User: The target is the regulator of ribonuclease activity B domain-containing protein from Microbacterium.

Target sequence: MSMWPAQRDQRAELNDALSAPRAVEHFAYFKRRGNAETAAQELSSAGFAVALGRRGFKTALQATRDESLGDDEVARFLQEAISIVERNGGEYDGWGAAVEAPPSV

Starting minibinder: PGEIKIKETKEGNLVLVFESREDALEAKDILRKYILGENAKYMRVTLRDKKTGKEIVTRYIFNKVDPDSLEKFKRFAKERGFEIIEQ

The predicted pose of the binder on its target:
């Protein structure tokens, strides 16, 4: 299920220090705000900082937690975030994180 | 619209790389609404430059896409003005 290997290869091309902790952001959308609020409570209990907003007629959810990008860590935090979003009726859109590379010399 | 870089992983997953978020959203809509269906599984991945906070790249990764669907996507994207760059 994880598409992580393709991203890992691209981060390696950018010299990303995968073991370095960074903020990992997850993005999801919910048709019903109540479902988003329940997902936010579950995500907060799991240690995410969660923000709710609007995107058109949907409620947008962003969940953020510091993670390293090891293979097992990526698998675990994706499983965790996707599971919480989907069991609450949300659409998991994806995730983002900074590239932790030294500046060009 | 800009360039769409197309890469296929060893596992057969399709990776689309875009110059802008707007291009990425349009291509995702094409794939899901007209080609693969709204139940097509995908994941957006955003890589960001830590110093500037700007997005370096936004990618959509789709699970295994059959060759006919990929060819339809390329034609549809070209008709919309995208330039297709294959791996």
């Amino acid at each position: 299920m994880s598409m992580w290997p393709a991203q890992r290869d691209q981060r390696a091309e950018l010299n990303d220090a995968l073991s370095a902790p960074r903020a990992v952001e997850h993005f999801a959308y919910f048709k019903r705000r109540g479902n988003a609020e329940t997902a936010a409570q579950e995500l907060s209990s799991a240690g995410f900082a969660v923000a709710l907003g609007r995107r058109g007629f949907k409620t947008a959810l962003q969940a953020t937690r510091d993670e390293s990008l090891g293979d097992d860590e990526v698998a675990r935090f994706l499983q965790e975030a996707i599971s919480i979003v989907e069991r609450n009726g949300g659409e998991y859109d994806g995730w983002g994180a900074a590239v932790e590379a030294p500046p060009s010399v | 619209p800009g360039e769409i870089k197309i890469k296929e992983t060893k596992e057969g997953n399709l990776v689309l790389v875009f110059e802008s978020r707007e291009d990425a959203l349009e291509a995702k809509d094409i794939l899901r609404k007209y080609i693969l269906g709204e139940n097509a599984k995908y994941m957006r991945v955003t890589l960001r430059d830590k110093k500037t906070g700007k997005e370096i790249v936004t990618r959509y990764i789709f699970n295994k896409v059959d060759p006919d669907s990929l060819e339809k996507f390329k034609r549809f994207a070209k008709e919309r003005g995208f330039e297709i760059i294959e791996q």

Reply: Every structure and binding outcome here comes from computation, not from measurement.

User: Binder Leu47, on strand 3, rests against target Arg11 and Val99, while binder Asn13 and Leu25 have no steady contacts. Should p.Asn13Gln + p.Leu25Arg + p.Leu47Ile go into the affinity-maturation round?

Reply: Yes; it is predicted to boost binding and becomes the running best. The binder shifts, setting Ile47 against the target's helical Gln7, Gln10 and Arg11. Gln13 hydrogen-bonds to target Ser2, and Arg25 finds no partner. Branched isoleucine may suit that helix, but the mutations cannot be credited separately.

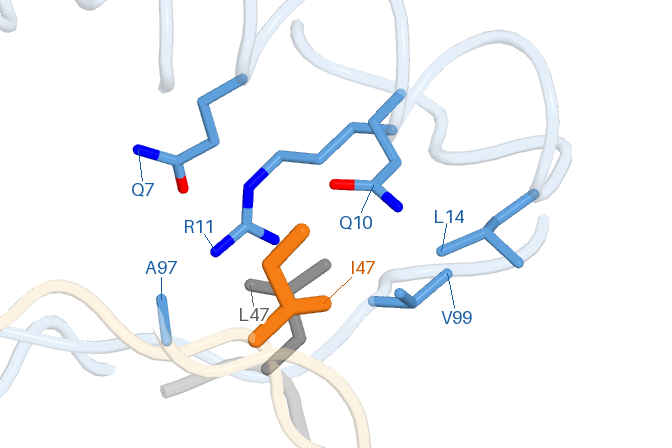
The p.Leu47Ile site, old side chain gray and new orange, with target residues including Gln7, Gln10 and Arg11 in blue. Only one of the repeated predictions is pictured each time, with dashes for its possible hydrogen bonds; the discussion ignores those that don't recur across predictions.

User: Binder Lys50, in a loop, touches target Ala98 and forms a salt bridge with Glu100. I only have budget for variants that improve binding. Does p.Lys50Trp qualify?

Reply: It doesn't; predicted binding goes down, so lysine stays. Tryptophan trades those partners for target Ala101. Its bulky ring probably suits this acidic loop poorly.

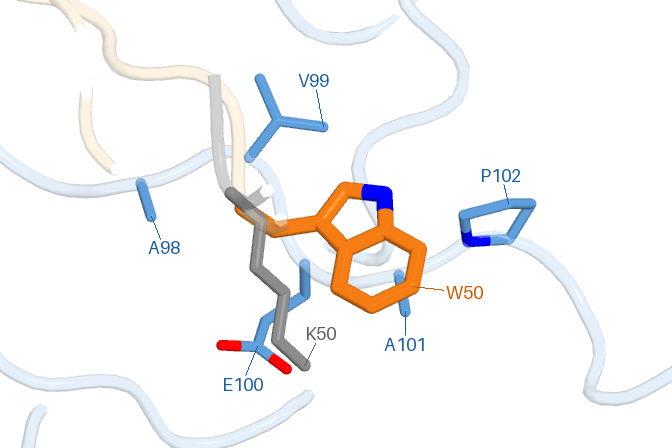
The p.Lys50Trp site beside target Ala98, Glu100 and Ala101.

User: Binder Ile47 lies against target Gln7, Gln10 and Arg11. Does p.Ile47Arg make the binder stickier?

Reply: No, it is modelled as less sticky, and isoleucine stays. The binder sits differently, with Arg47 against target Leu14. A long, positive side chain may be unwelcome near target Arg11.

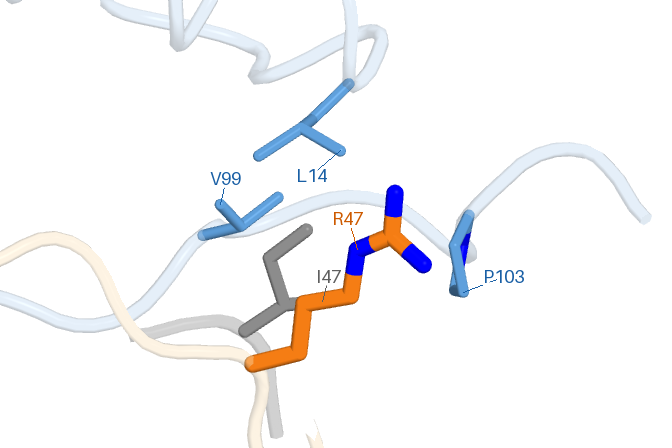
The p.Ile47Arg site, old binder overlaid on the new pose, with target Leu14, Val99 and Pro103.

User: Binder Val15, on strand 2, touches target Met3. Tell me plainly whether p.Val15Ile helps or harms binding.

Reply: Neither, really, in the prediction, so valine stays. Ile15 has no steady contact, and binder Thr9 also leaves target Met3. Those contacts seem to contribute little.

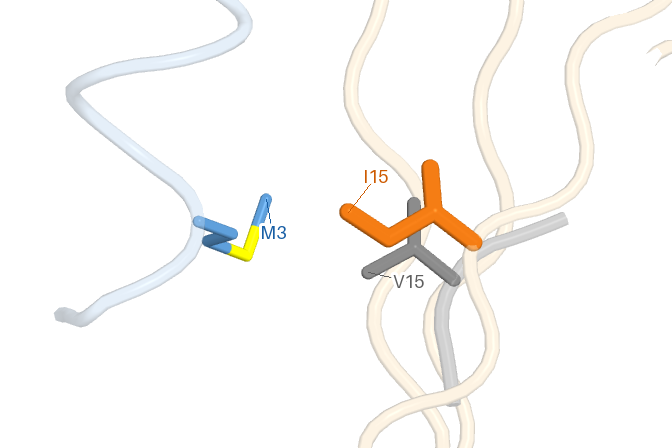
The p.Val15Ile site with target Met3.

User: Binder Arg25 has no steady partner, while Arg59, on strand 4, touches target Gln7 and hydrogen-bonds to Gln10. What happens to affinity with p.Arg25Leu + p.Arg59Leu?

Reply: Predicted affinity rises, making this the running best. The restored Leu25 makes no steady contact, and Leu59 leans on target Gln10. Nearby contacts rearrange, with binder Gln13 and Met43 reaching target Met3. A compact nonpolar residue may fit the helix better, though neither mutation is isolated.

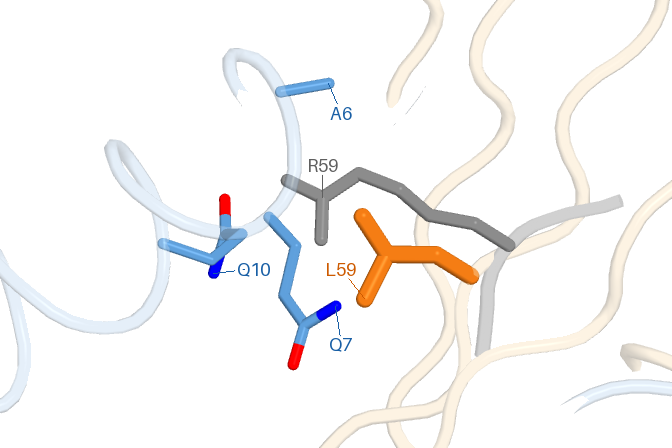
The p.Arg59Leu site with target Ala6, Gln7 and Gln10.

User: Binder Val17, on strand 2, only grazes target Gln10. Should p.Val17Gln go into affinity maturation?

Reply: No; it is expected to undermine binding and is dropped. Gln17 gains a hydrogen bond to target Gln10, but binder Val15 loses target Ala6. The bond may not repay replacing a residue that favors strands.

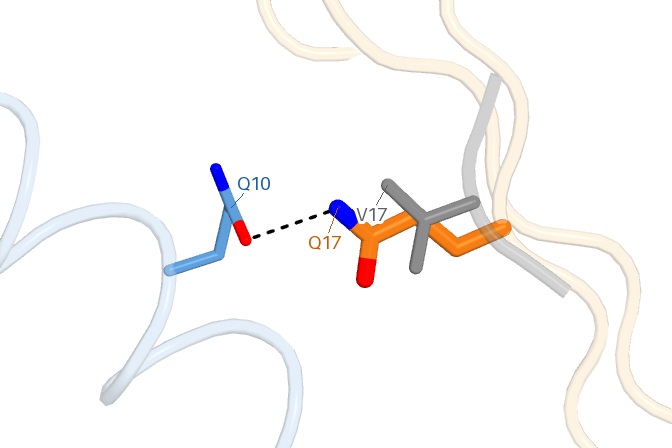
The p.Val17Gln site with target Gln10.

User: Binder Thr46, on strand 3, pairs its backbone with target Trp95 and Ala97. Does p.Thr46Phe qualify for my budget?

Reply: It doesn't; computed binding is flat, so threonine stays. Phe46 keeps the pairing, adds a backbone hydrogen bond to target Arg11 and lies across target Glu25, Phe27, Trp95 and Gly96. The contacts don't explain why this brings no gain.

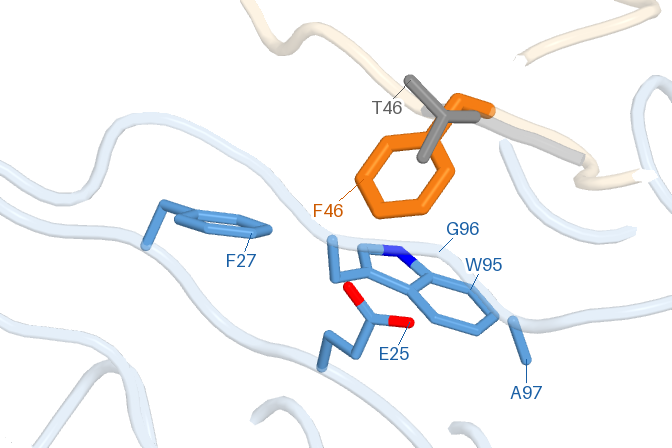
The p.Thr46Phe site with target Glu25, Phe27 and Trp95.

User: Binder loop residue Glu11 touches target Met1, and Arg32, on binder helix 1, brushes target Glu91. Does p.Glu11Pro + p.Arg32Gln make it stickier?

Reply: No, about equally sticky as modelled, and neither is kept. Both new residues lack steady contacts, while binder Thr9 and Val15 regain target Met3 and binder Met43 loses it. The changes may offset one another.

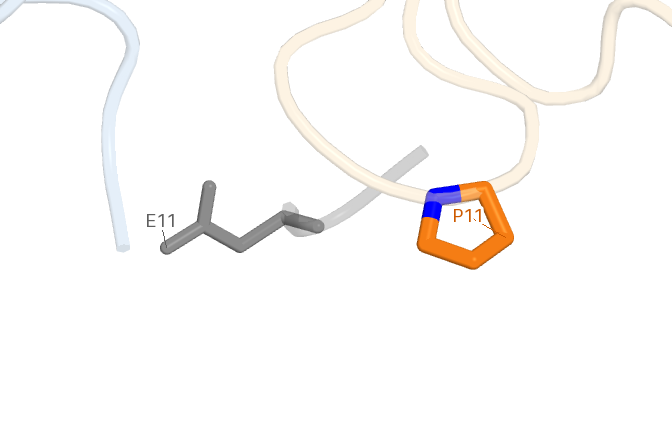
The p.Glu11Pro site, old binder overlaid on the new pose, with no target residue near enough to draw.

User: Binder Val17 skims target Gln10, and binder Leu59 rests on it. Does p.Val17Ala + p.Leu59Ile help or harm?

Reply: It harms predicted binding, so both are dropped. Ala17 still skims target Gln10, while Ile59 moves to target Gln7. Lost bulk at 17 or altered branching at 59 could be responsible.

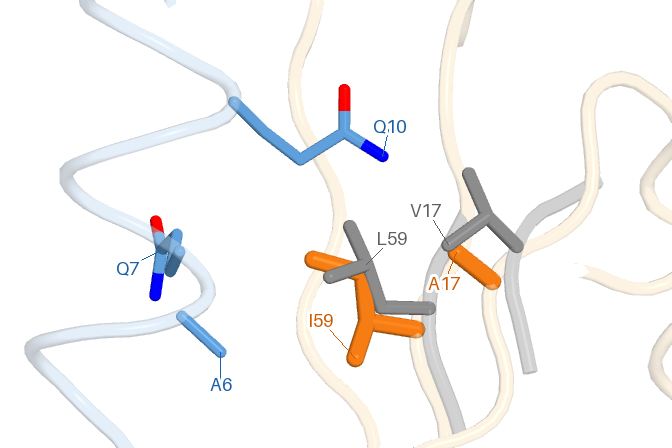
The p.Val17Ala + p.Leu59Ile sites with target Ala6, Gln7 and Gln10.

User: Binder Gln13 contacts target Ser2 and Met3, Lys50 pairs with target Glu100, and binder Lys51 has no steady partner. What happens to affinity with p.Gln13Asn + p.Lys50Ala + p.Lys51Glu?

Reply: Predicted affinity holds steady, and the running best stands. Asn13 hardly reaches target Met1, Ala50 just brushes target Ala98 and Val99, and Glu51 stays free. The salt bridge therefore looks dispensable, at least in this combination.

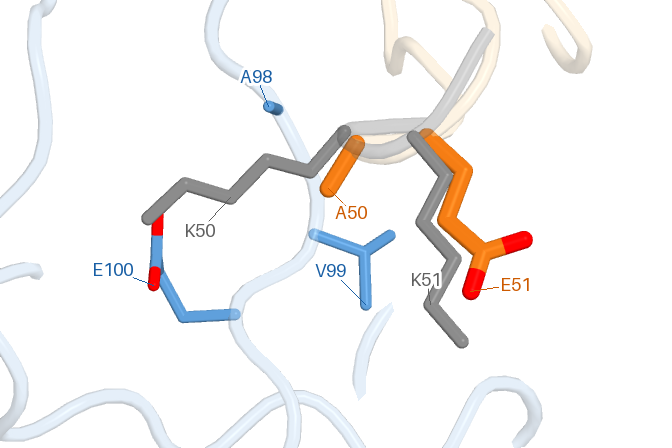
The p.Lys50Ala + p.Lys51Glu sites with target Ala98, Val99 and Glu100.

User: Binder Met43, on strand 3, nestles among target Met3, Tyr92 and Trp95. Lys50 pairs with target Glu100, and Lys78, on binder helix 2, has no steady contact. Should p.Met43Phe + p.Lys50Pro + p.Lys78Glu go forward?

Reply: No; it is predicted to undermine binding severely. Phe43 keeps target Met3 and Tyr92 but loses Trp95, Pro50 exchanges target Glu100 for Val99, and Glu78 stays free. A rigid ring may fit worse than flexible methionine, or proline may distort the loop, but the blame cannot be assigned.

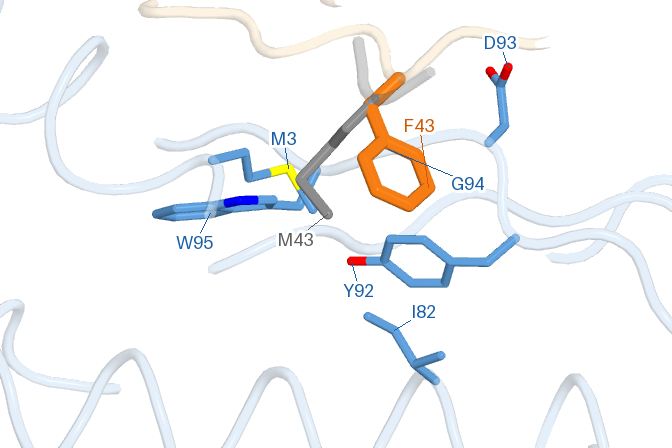
The p.Met43Phe site with target Met3, Tyr92 and Trp95.

User: Binder Thr58, on strand 4, has no lasting target contact. Does p.Thr58Asn earn a place in my budget?

Reply: It does; predicted binding goes up sharply, and this becomes the running best. Asn58 hydrogen-bonds to target Gln10 and the binder shifts. Its Thr9 meets target Ala6, its Lys10 forms a salt bridge with target Asp9, and its Arg21 reaches target Phe27, while some earlier contacts go. The gain probably reflects this repositioning as well as the amide's bond.

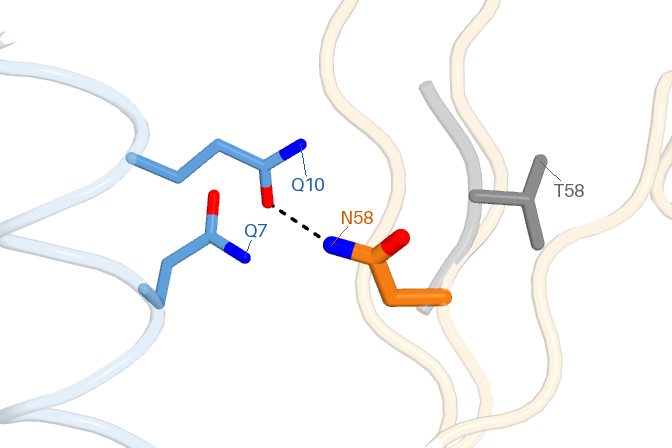
The p.Thr58Asn site with target Gln7 and Gln10.

User: Binder Lys10 and Arg44 form salt bridges with target Asp9 and Asp93, respectively. Binder Tyr60 touches target Met3 and hydrogen-bonds to Gln7. Does p.Lys10Phe + p.Arg44Gln + p.Tyr60Phe make it stickier?

Reply: No, far less sticky in the prediction, so none is kept. Phe10 has no steady partner, Gln44 pairs only its backbone with target Asp93 and Trp95, and Phe60 touches target Met3 and Ala6 but lacks the bonding hydroxyl. Losing these polar interactions together may be costly, though they need not matter equally.

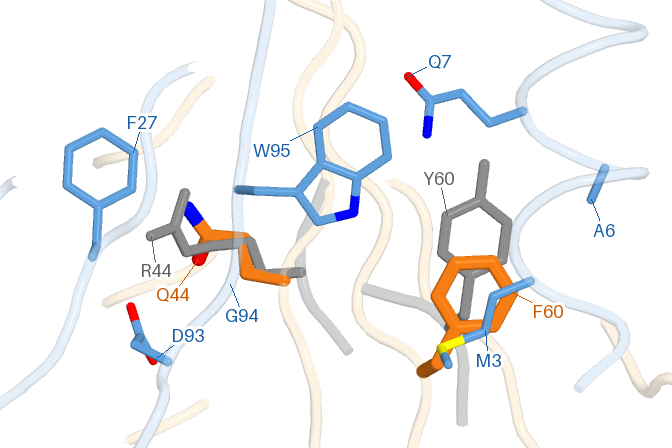
The p.Arg44Gln + p.Tyr60Phe sites with target Met3, Gln7, Asp93 and Trp95.

User: Besides its salt bridge to target Asp93, binder Arg44, on strand 3, pairs its backbone with target Trp95. Plainly, does p.Arg44Ser help or harm?

Reply: It helps predicted binding and becomes the running best. Ser44 pairs with the backbones of target Asp93 and Trp95, and its hydroxyl also bonds to the Asp93 backbone. A small polar residue may let the strands pair more fully. The salt bridge is gone here too, so its loss alone is unlikely to explain the previous variant.

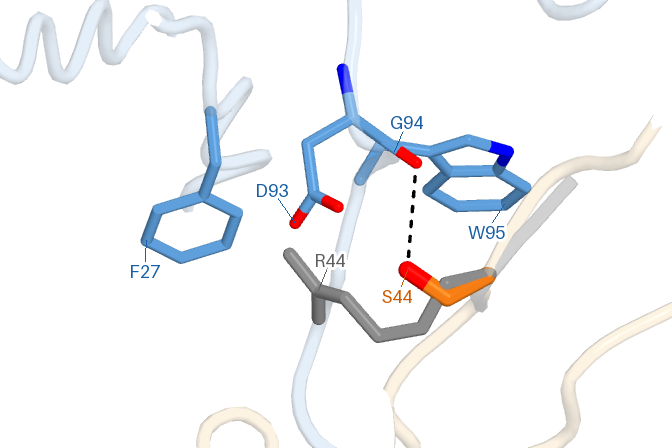
The p.Arg44Ser site with target Phe27, Asp93, Gly94 and Trp95.

User: Binder Glu11 now has no steady contact. What happens to affinity with p.Glu11Met?

Reply: Computed affinity holds steady, so glutamate stays. Methionine finds no partner either, suggesting this loop position contributes little.

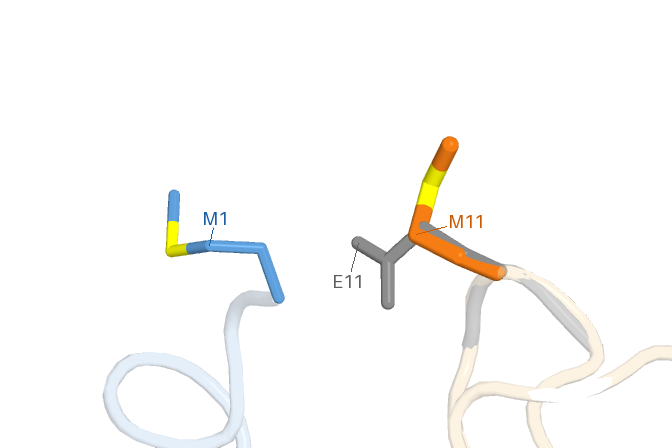
The p.Glu11Met site with target Met1.

User: Binder Ile56, on strand 4, lightly brushes target Gln10. Should p.Ile56Thr go into affinity maturation?

Reply: Optional; predicted binding seems unaffected, and it is not carried forward. Thr56 has no steady contact, binder Tyr60 gains packing against target Gln7, and binder Ile47 loses target Arg11. These changes may balance out.

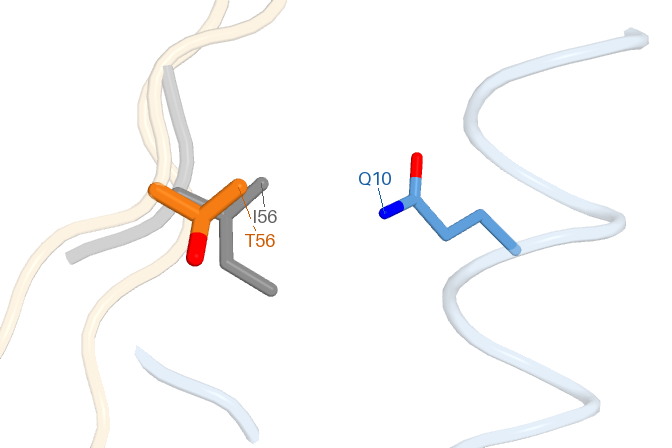
The p.Ile56Thr site with target Gln10.

User: Which design is best overall?

Reply: The one carrying p.Asn13Gln + p.Arg44Ser + p.Leu47Ile + p.Thr58Asn + p.Arg59Leu. It is predicted to bind far better than the start, with a confidently modelled interface.

Final sequence: PGEIKIKETKEGQLVLVFESREDALEAKDILRKYILGENAKYMSVTIRDKKTGKEIVNLYIFNKVDPDSLEKFKRFAKERGFEIIEQ

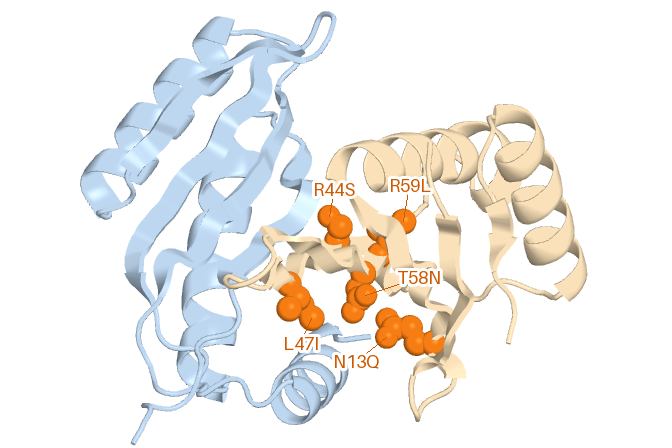
The final complex, target pale blue and binder pale orange, with side chains that differ from the start as orange spheres.

User: What does this target want from a binder?

Reply: The predictions favor a strand whose positions 44, 46 and 48 pair backbones with target Asp93, Trp95, Ala97 and Val99. Small, polar serine suits 44, while aromatic bulk at 46 adds no evident benefit. Alongside, binder Lys28 and Arg48 form salt bridges with target Asp93 and Glu25, though no variant tests them.

Against the target's first helix, the predictions favor a hydrogen-bonding asparagine at binder position 58, the clearest single gain. They also lean toward nonpolar Met43, Ile47 and Leu59, positive Lys10 and hydroxyl-bearing Tyr60 on the binder, mostly on evidence from combined mutations.

They argue against arginine at 47, tryptophan at 50 and glutamine at 17, and against the combinations that alter 17 and 59, or 43, 50 and 78, or 10, 44 and 60. Extra contacts alone do not ensure better predicted binding.